# Fitting a helical minibinder to a MobA-like NTP transferase

A protein surface that mixes nonpolar side chains, loop backbone and charged groups poses a difficult chemical problem. A binder has to cover the greasy parts while offering a partner to each polar group it takes away from water. The site here was such a surface, on a MobA-like NTP transferase domain-containing protein from Myxococcia, and the binder was a 71-residue helical miniprotein. Structures and the effects of mutations were all inferred by computation, and none was measured.

Target sequence: MGTSAGTSADVSSDILAGIFVGGASRRMGGHAKGLLRVPGTDERILERLVRLSREQGFTPVLVGDARPYQELSLGVPAIADAEGFRGPLAGLAALLEAAGSKGSLAVACDMPFVSPEALERLSAFAPGASIVAPRRGPDAPWEPLFARYSAPAVLPILRAAAADGVRSFQGLFKRVGPTELPLDAEVTAALEDWDSPADLRG

Starting binder: QSRMYRVMLFVLDQARRTRYANREELERTWKSLRRLIDFFAENHFSEEERRELYRRLDEFYEASKEELARR

Structure prediction before any mutation:
């Protein structure tokens, strides 16, 4: 019995949920934001995101420098930034390389208000789209760390973009043309910013 | 060896060193690790690497069950 064909009933097993843990928070004095507790609970944001990913049937991984989170014992692999990339796209490249022929989600580790419903909408909306992402308005930048990426569709474009000197998510998105995830109540809540004192009060 | 194979060896080693609170926690961890191996197998592991990862998964599971039973 060497085959994994027995997982055919679990459609969500085809999605790699990349939780981005790189970069210190400038507002928090360089503290790892995923260690902050979800308002009103004892659960840390990163712990919650891993738990929610598993509950949705996704395969969670950490993307970036996971050393600040070693003591949480989450039981998930950590994927380092891809060689040959510079800046914020290096983590995405690593995620897409790991995803292979499968889909992936990119979720920032500082999103305390992400719900199971928001993850379900992100994972299910517009099957077949190369990128699914929301934005907070027609003039707002895309939200690349609450987004779904088709690795087969996006990785070749990402490599070509990097070769052309593109280093930003917005530059990548300009080349691909994302499909917009509608802002309903759950998606809007997921995008609430941790950065303000009002967010801390709940 | 692929990068993902080395990553999975590390994850399985950490799982074997972990003390589980109860059987439910162990079963959830085993299921999660099995899903990880299954997920990456198509694109990242040779047949030899697959066999070794599943062998280590079995060892982790049996050793942890024995440890829980001794409590």
């Amino acid at each position: 019995m060497g085959t994994s064909a027995g997982t055919s009933a679990d459609v969500s097993s085809d999605i790699l949920a990349g939780i981005f843990v790189g970069g210190a928070s400038r507002r928090m004095g360089g503290h790892a934001k995923g260690l902050l507790r979800v308002p009103g609970t004892d659960e840390r944001i990163l712990e919650r995101l891993v738990r929610l990913s598993r509950e949705q049937g996704f395969t969670p991984v950490l993307v970036g420098d996971a050393r600040p989170y070693q003591e949480l014992s989450l039981g998930v692999p950590a994927i380092a930034d891809a060689e040959g990339f510079r800046g914020p796209l290096a983590g995405l490249a690593a995620l897409l390389e790991a995803a292979g022929s499968k889909g992936s989600l990119a979720v920032a580790c500082d999103m305390p208000f992400v719900s199971p419903e928001a993850l379900e909408r992100l994972s299910a909306f517009a099957p077949g789209a190369s990128i699914v992402a929301p934005r907070r308005g027609p003039d707002a930048p895309w939200e690349p760390l609450f987004a779904r990426y088709s690795a087969p569709a996006v990785l070749p474009i990402l490599r070509a973009a990097a070769a052309d000197g593109v280093r930003s998510f917005q530059g990548l998105f300009k080349r691909v043309g994302p499909t917009e995830l509608p802002l309903d109540a759950e998606v809007t809540a997921a995008l609430e910013d941790w950065d303000s004192p009002a967010d801390l009060r709940g | 060896q692929s990068r993902m194979y080395r990553v999975m060896l590390f994850v399985l080693d950490q799982a074997r060193r972990t003390r589980y609170a109860n059987r439910e926690e162990l079963e959830r961890t085993w299921k999660s690790l099995r899903r990880l191996i299954d997920f990456f197998a198509e694109n990242h592991f040779s047949e030899e690497e697959r066999r070794e990862l599943y062998r280590r998964l079995d060892e982790f599971y049996e050793a942890s069950k024995e440890e829980l039973a001794r409590r």

In the starting model, binder Val7 and Val11, on helix 1, lay against target Pro77. From helix 2, Leu36 packed on target Thr59 and Pro77, Phe40 on Leu16 and Ala98, and Phe39 on Asp14, Ile15, Leu16, Thr59 and Lys102. Binder Ser32, Asn43 and His44 hydrogen-bonded to target Arg54, Ser101 and the Ala98 backbone, respectively. Each round mutated the incumbent, the best design so far, and was judged against it.

## Round 1: L33Y and E42Y

L33Y with E42Y was predicted to be very harmful. Binder Leu33 had only grazed target Gly75, and Glu42 had grazed Ser101 and Lys102. The variant could not be placed reliably, and the loss of such light contacts did not explain why.

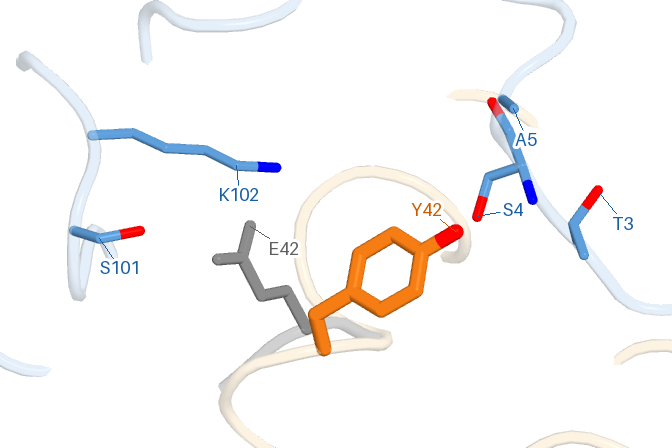
E42Y overlaid on the earlier pose near target Ser101 and Lys102, with the old side chain gray, the new one orange and target residues blue. Only one of the repeated predictions is pictured each time, with dashes for its possible hydrogen bonds; the text counts only contacts that most of the models share.

## Round 2: V7A and S32Q

The predicted effect of V7A and S32Q was strongly positive, making this the new incumbent. Binder Gln32 kept serine's hydrogen bond to target Arg54 and also packed against it, as a longer side chain can. Ala7 merely brushed target Pro77 and Ala78, yet helix 1 gained contacts: Met4 with target Pro77, Phe10 with Gln70 and Val11 with Gly75. The smaller residue may have let the helix settle differently. Binder Asn43 lost its bond to target Ser101.

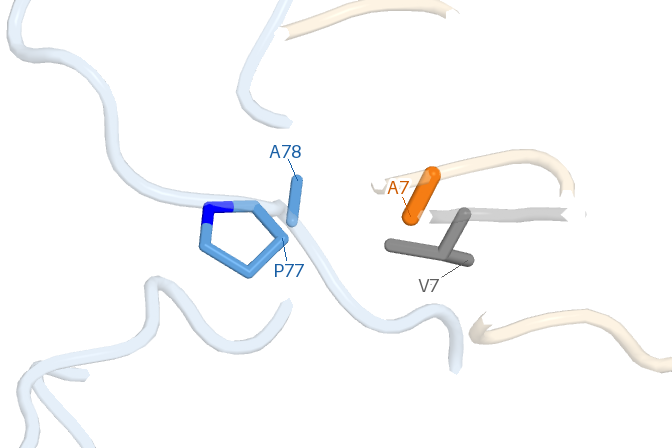
V7A beside target Pro77 and Ala78.

## Round 3: M4L, F10Y, F39N and H44M

Together, M4L, F10Y, F39N and H44M were predicted to be very harmful, leaving no dependable pose. Binder Met4 had lain on target Pro77 and Ile79, and Phe10 on Gln70. The helix 2 changes were plausible culprits: asparagine lacks the broad face with which Phe39 covered five target residues, and a methionine side chain cannot replace His44 as a hydrogen-bond donor to target Ala98.

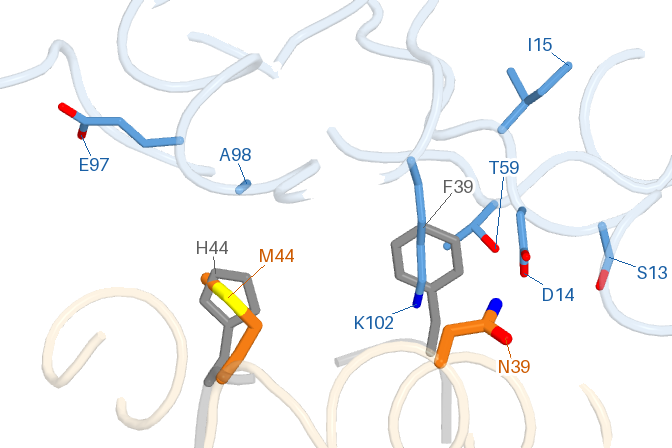
F39N and H44M overlaid on the earlier pose, with target Asp14, Ile15, Thr59, Ala98 and Lys102.

## Round 4: Q32E and F40Y

Q32E and F40Y had a large negative predicted effect, and the binder's placement became uncertain. Glutamate might have paired with target Arg54, as Gln32 had, but no benefit emerged. Binder Phe40 had occupied a nonpolar patch of target Leu16, Val61 and Ala98, where a tyrosine hydroxyl may have lacked a partner.

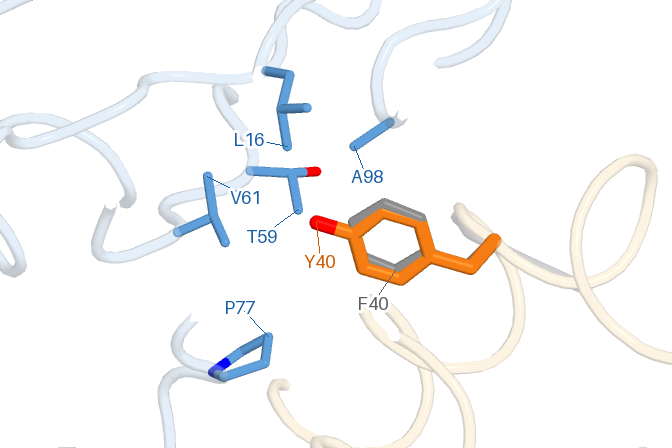
F40Y among target Leu16, Val61 and Ala98.

## Round 5: A7T and Q32F

Combining A7T with Q32F was predicted to be highly harmful, and no convincing complex formed. Threonine restored a branched side chain at binder position 7, beside target Pro77. Phenylalanine could not supply Gln32's hydrogen bond to target Arg54. Either change could have been responsible.

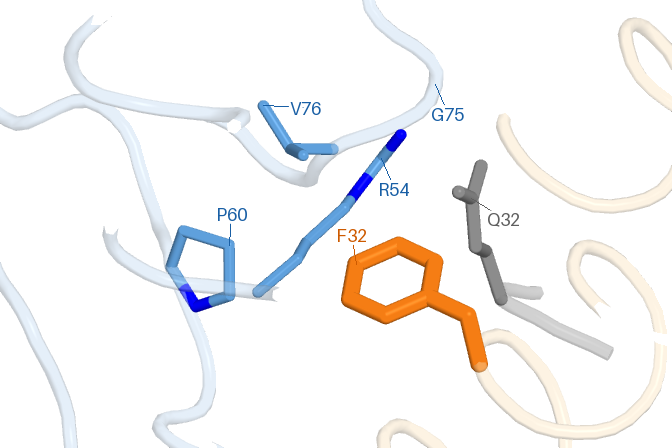
Q32F near target Arg54, Pro60 and Val76.

## Round 6: A7H and Q14I

For A7H and Q14I, the predicted effect was strongly negative, with no trustworthy pose. Binder Gln14 had hydrogen-bonded to the backbone of target Gln70 and packed on Ser73, a polar role that isoleucine cannot fill. Histidine may also have been awkward where Ala7 had skimmed target Pro77.

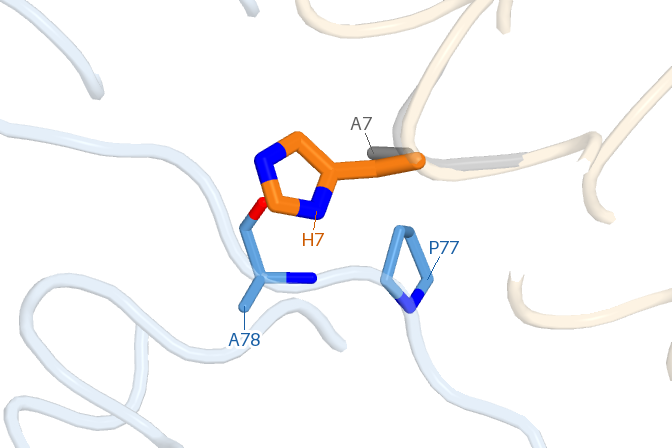
A7H overlaid on the earlier pose, beside target Pro77 and Ala78.

## Round 7: R3Y, F10L, Q14E and F39Y

R3Y, F10L, Q14E and F39Y were jointly predicted to be very harmful. Binder Arg3 had been marginal, near target Ala80 and Glu83, while Phe10 and Gln14 both met Gln70. Unlike glutamine, charged glutamate cannot donate a hydrogen bond to backbone, and Tyr39 added a hydroxyl to a ring with many contacts. Without a reliable pose, these remained suspicions.

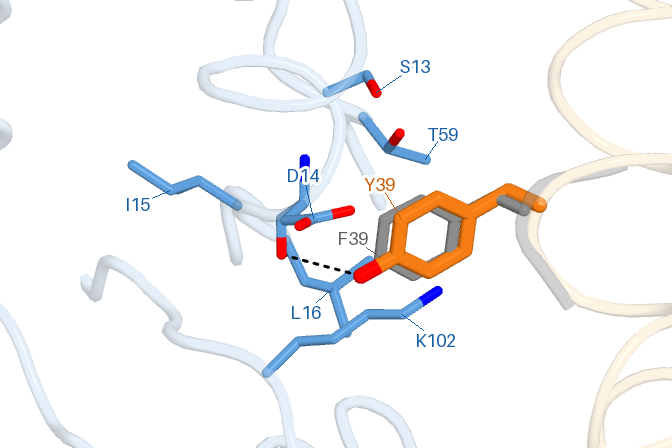
F39Y with target Asp14, Ile15, Leu16, Thr59 and Lys102.

## Round 8: Q32Y and F40L

The predicted effect of Q32Y with F40L was large and negative. Binder Tyr32 left target Arg54 to pack on Thr59, Pro60 and Val76 and hydrogen-bond to the Pro60 backbone. Leu40 kept only target Ala98 of phenylalanine's three partners. The pose shifted, and although binder Leu36 reached target Thr59 and Glu42 bonded to Ser101, the helix 1 contacts gained in round 2 disappeared. New local contacts can evidently accompany a poorer overall fit.

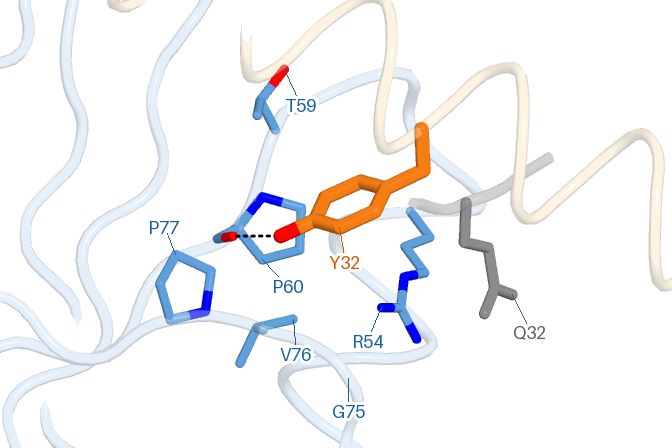
Q32Y with target Arg54, Thr59, Pro60 and Val76.

## Round 9: M4I, E25A, T29M and E49Q

M4I, E25A, T29M and E49Q were predicted to be helpful and were carried forward. Binder Ile4 packed on target Ala98, whereas Met4 had met Pro77 and Ile79. Met29 reached target Gly75, where threonine had made no lasting contact. Glycine leaves its backbone exposed, and a long, flexible side chain can lie across it. Binder positions 25 and 49 stayed off the interface, and Val11 lost target Pro77.

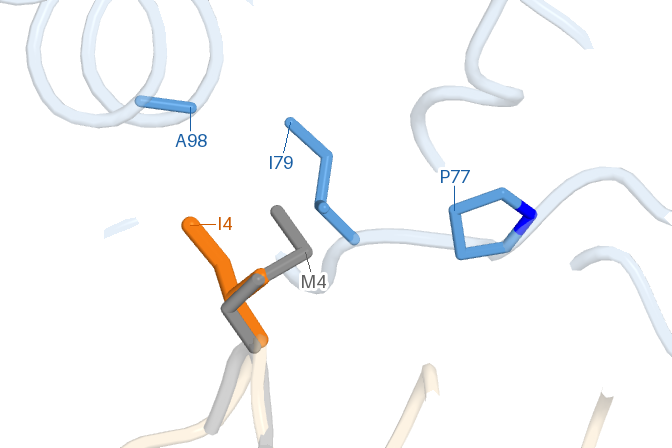
M4I with target Pro77, Ile79 and Ala98.

## Round 10: I4K, V11A, L36R and F39Q

The set I4K, V11A, L36R and F39Q was predicted to be severely harmful and gave no settled pose. Charges replaced binder Ile4, on target Ala98, and Leu36, on Pro77. Alanine shortened the residue covering target Gly75 and Val76, and glutamine removed the Phe39 ring. So much lost nonpolar packing probably mattered, though no single position could be blamed.

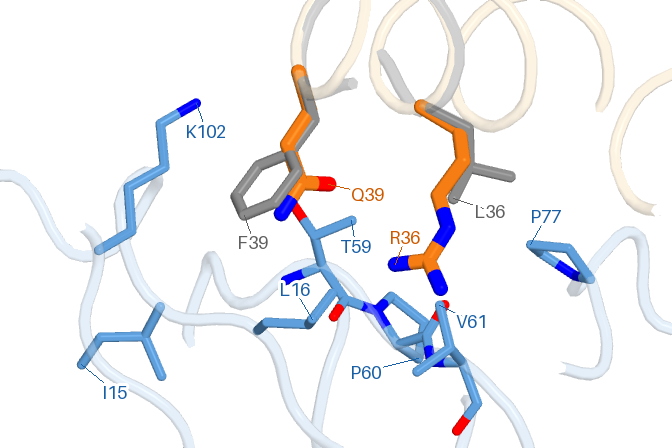
L36R and F39Q overlaid on the earlier pose, with target Leu16, Thr59, Pro77 and Lys102.

## Round 11: I4L and Q32V

I4L with Q32V had a strongly negative predicted effect, and the complex was poorly defined. Leucine was a modest change to the binder residue on target Ala98. Valine at position 32 seemed the likelier problem, since it cannot hydrogen-bond to target Arg54 and is less favorable in a helix.

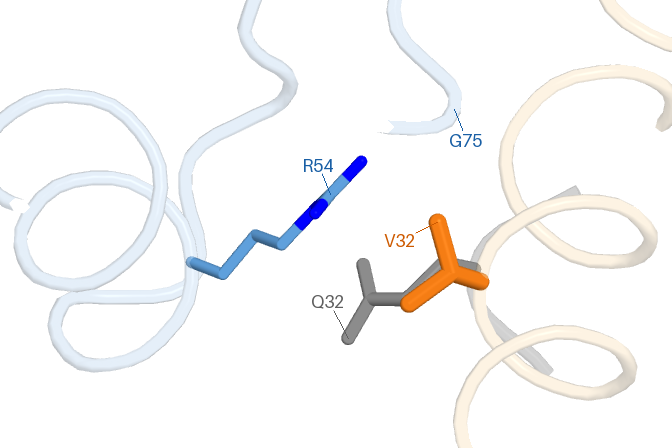
Q32V near target Arg54 and Gly75.

## Round 12: R3P and F10A

R3P and F10A were predicted to be helpful, and the variant became the incumbent. Binder Arg3 had brushed the target from Ala80 to Glu83, and Phe10 had packed on Gln70. Neither replacement touched the target consistently, so the contacts did not explain the gain. Proline is often tolerated in a helix's first turn, and alanine favors helices, so the benefit may have lain within the binder.

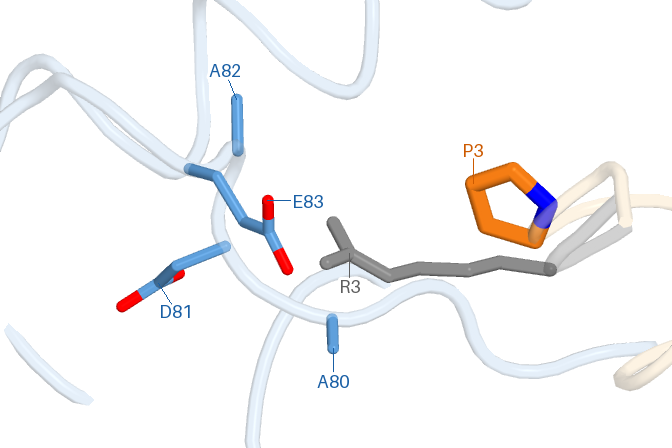
R3P near target Ala80, Asp81, Ala82 and Glu83.

## Round 13: L33Y and F39M

Pairing L33Y with F39M was predicted to be very harmful. Binder Tyr33 packed on target Gly75 as leucine had, but neighboring Met29 lost that contact, perhaps through crowding. Binder Thr18 also lost a hydrogen bond to target Ser73. Met39 retained target Leu16, Thr59 and Lys102 but gave up Asp14, Ile15 and the backbone hydrogen bond to Lys102, suggesting that greasiness alone could not replace the ring.

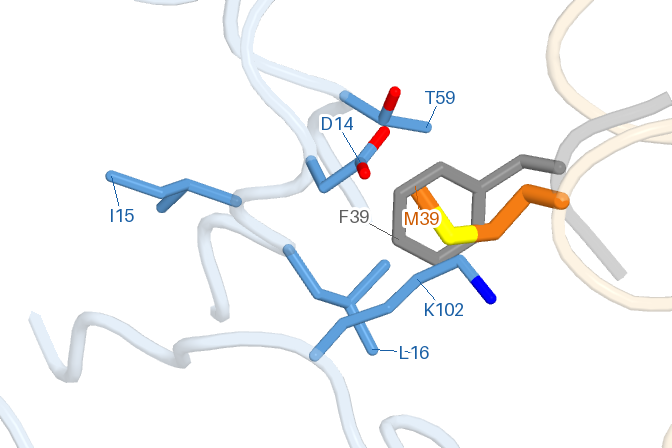
F39M with target Asp14, Ile15, Leu16, Thr59 and Lys102.

## Round 14: M29D and F40Y

The predicted effect of M29D and F40Y was strongly negative, with no credible placement. Aspartate put a short, charged group where binder Met29 had covered target Gly75. Tyr40 again brought a hydroxyl to the position facing target Leu16, Val61 and Ala98. The parallel with round 4 cast suspicion on F40Y without isolating it.

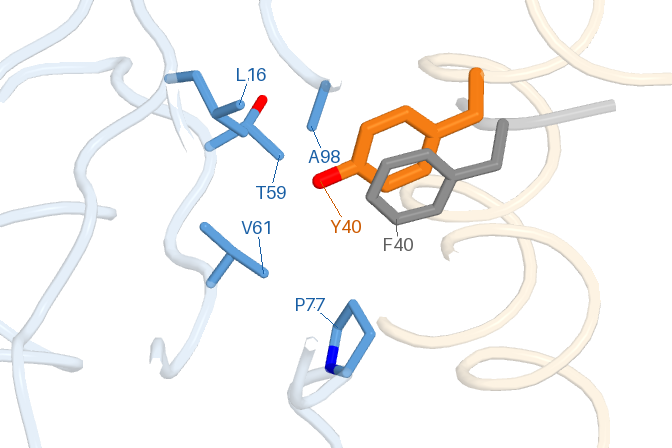
F40Y with target Leu16, Thr59, Val61 and Ala98.

## Round 15: L36S and N43D

L36S and N43D had a positive predicted effect, and both were kept. Binder Asn43 had lacked a steady contact, but Asp43 hydrogen-bonded to target Ser101 and its backbone and formed a salt bridge with Lys102. A carboxylate suits such a cluster of donors and positive charge. Ser36 only skirted target Pro77, on which Leu36 had packed, while binder Ala7 now packed there and Phe40 lost target Val61. The aspartate was the more apparent source of the gain, though it was not tested alone.

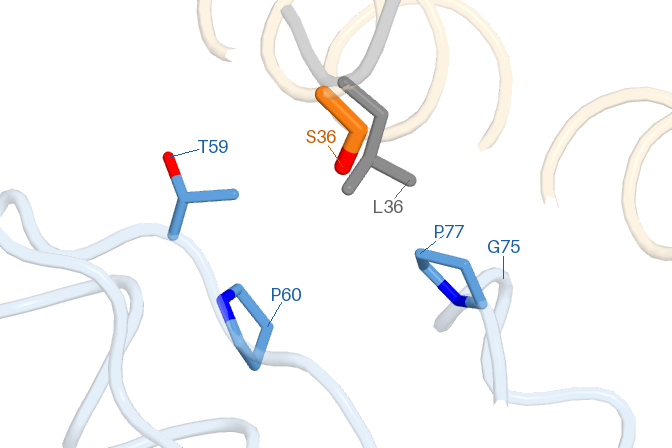
L36S near target Thr59, Gly75 and Pro77.

## Round 16: L33Y and F39Y

L33Y alongside F39Y was predicted to be highly harmful. As in round 13, binder Tyr33 lay on target Gly75 while Met29 lost it. Tyr39 gained a hydrogen bond to the backbone of target Asp14 but stopped packing on Ile15, and binder Asp43 lost its bonds to target Ser101. The added hydroxyl may have nudged this part of helix 2 out of position.

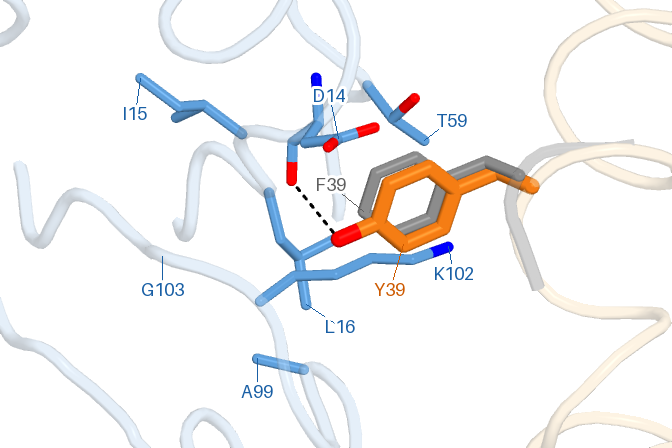
F39Y beside target Asp14, Ile15, Leu16 and Lys102.

## Round 17: A7G and F39Y

The predicted effect of A7G with F39Y was negative. Binder Gly7 gave up alanine's packing on target Pro77 and probably loosened helix 1, although Pro3 reached target Ile79. Tyr39 bonded to the backbone of target Asp14 and Leu16 but again lost Ile15. Binder Asp43 lost both its bonds to target Ser101 and its salt bridge to Lys102.

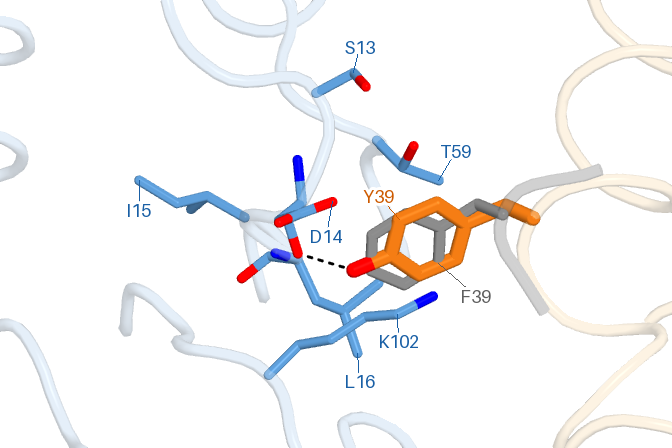
F39Y near target Asp14, Leu16 and Thr59.

## Round 18: A7M, Q32W, R35K and F39Y

A7M, Q32W, R35K and F39Y were predicted to be harmful overall. Binder Met7 spread across target Pro77, Ala78 and Ile79, Lys35 bonded to the Gly57 backbone that Arg35 had only approached, and Phe40 regained Val61. However, Trp32 packed on target Arg54 without a hydrogen bond. Tyr39 again exchanged target Ile15 for a bond to Asp14, and binder Asp43 lost its salt bridge and one bond to Ser101.

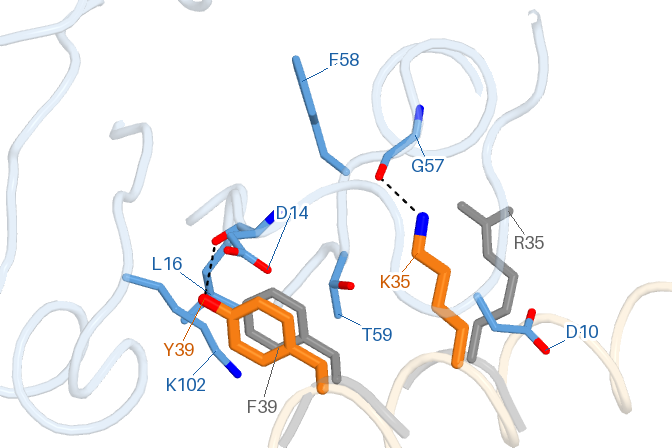
F39Y and R35K with target Asp14, Gly57, Phe58 and Lys102.

## The best design

The round 15 variant was best overall, combining R3P, M4I, V7A, F10A, E25A, T29M, S32Q, L36S, N43D and E49Q. Its predicted interface was confident and much improved over the start, although actual binding remained unknown.

Final binder: QSPIYRAMLAVLDQARRTRYANREALERMWKQLRRSIDFFAEDHFSEEQRRELYRRLDEFYEASKEELARR

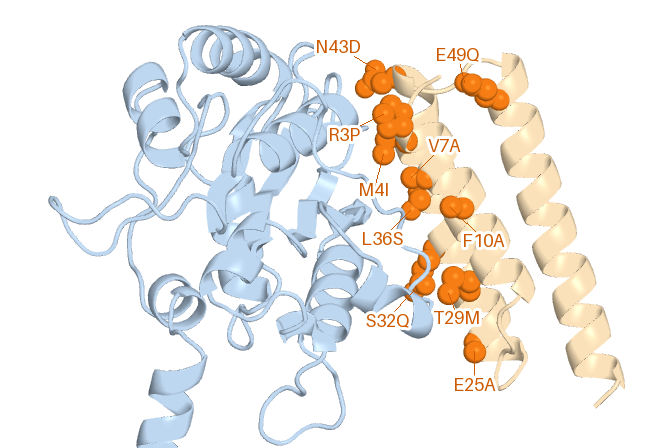
The final complex, with the target pale blue, the binder pale orange and mutated side chains as orange spheres.

## What this target wants from a binder

Because mutations always came in groups, these preferences were inferences. On helix 2, the predictions favored phenylalanine at binder position 39, spanning target Asp14 to Leu16, Thr59 and Lys102, and at position 40, against Leu16, Thr59 and Ala98. Around them, they favored matched polar groups: Gln32 for target Arg54, Asp43 for Ser101 and Lys102, and His44 for the Ala98 backbone.

Along the target loop from Ser73 to Pro77, the favored binder residues were mostly nonpolar and nonaromatic, with Ala7 and Met8 on Pro77, Val11 on Gly75 and Val76, Met29 on Leu74 and Gly75, and Leu33 on Gly75. Binder Gln14 and Thr18 supplied hydrogen bonds to target Ser73, while positions 10 and 36 could be small.

The predictions disfavored variants that replaced Gln32 or either helix 2 phenylalanine, put tyrosine at position 33, or introduced charges at nonpolar contacts. Even the conservative F39Y, wherever it could be placed, gained hydrogen bonds while those of Asp43 suffered, so a new contact was best judged together with its effect on its neighbors.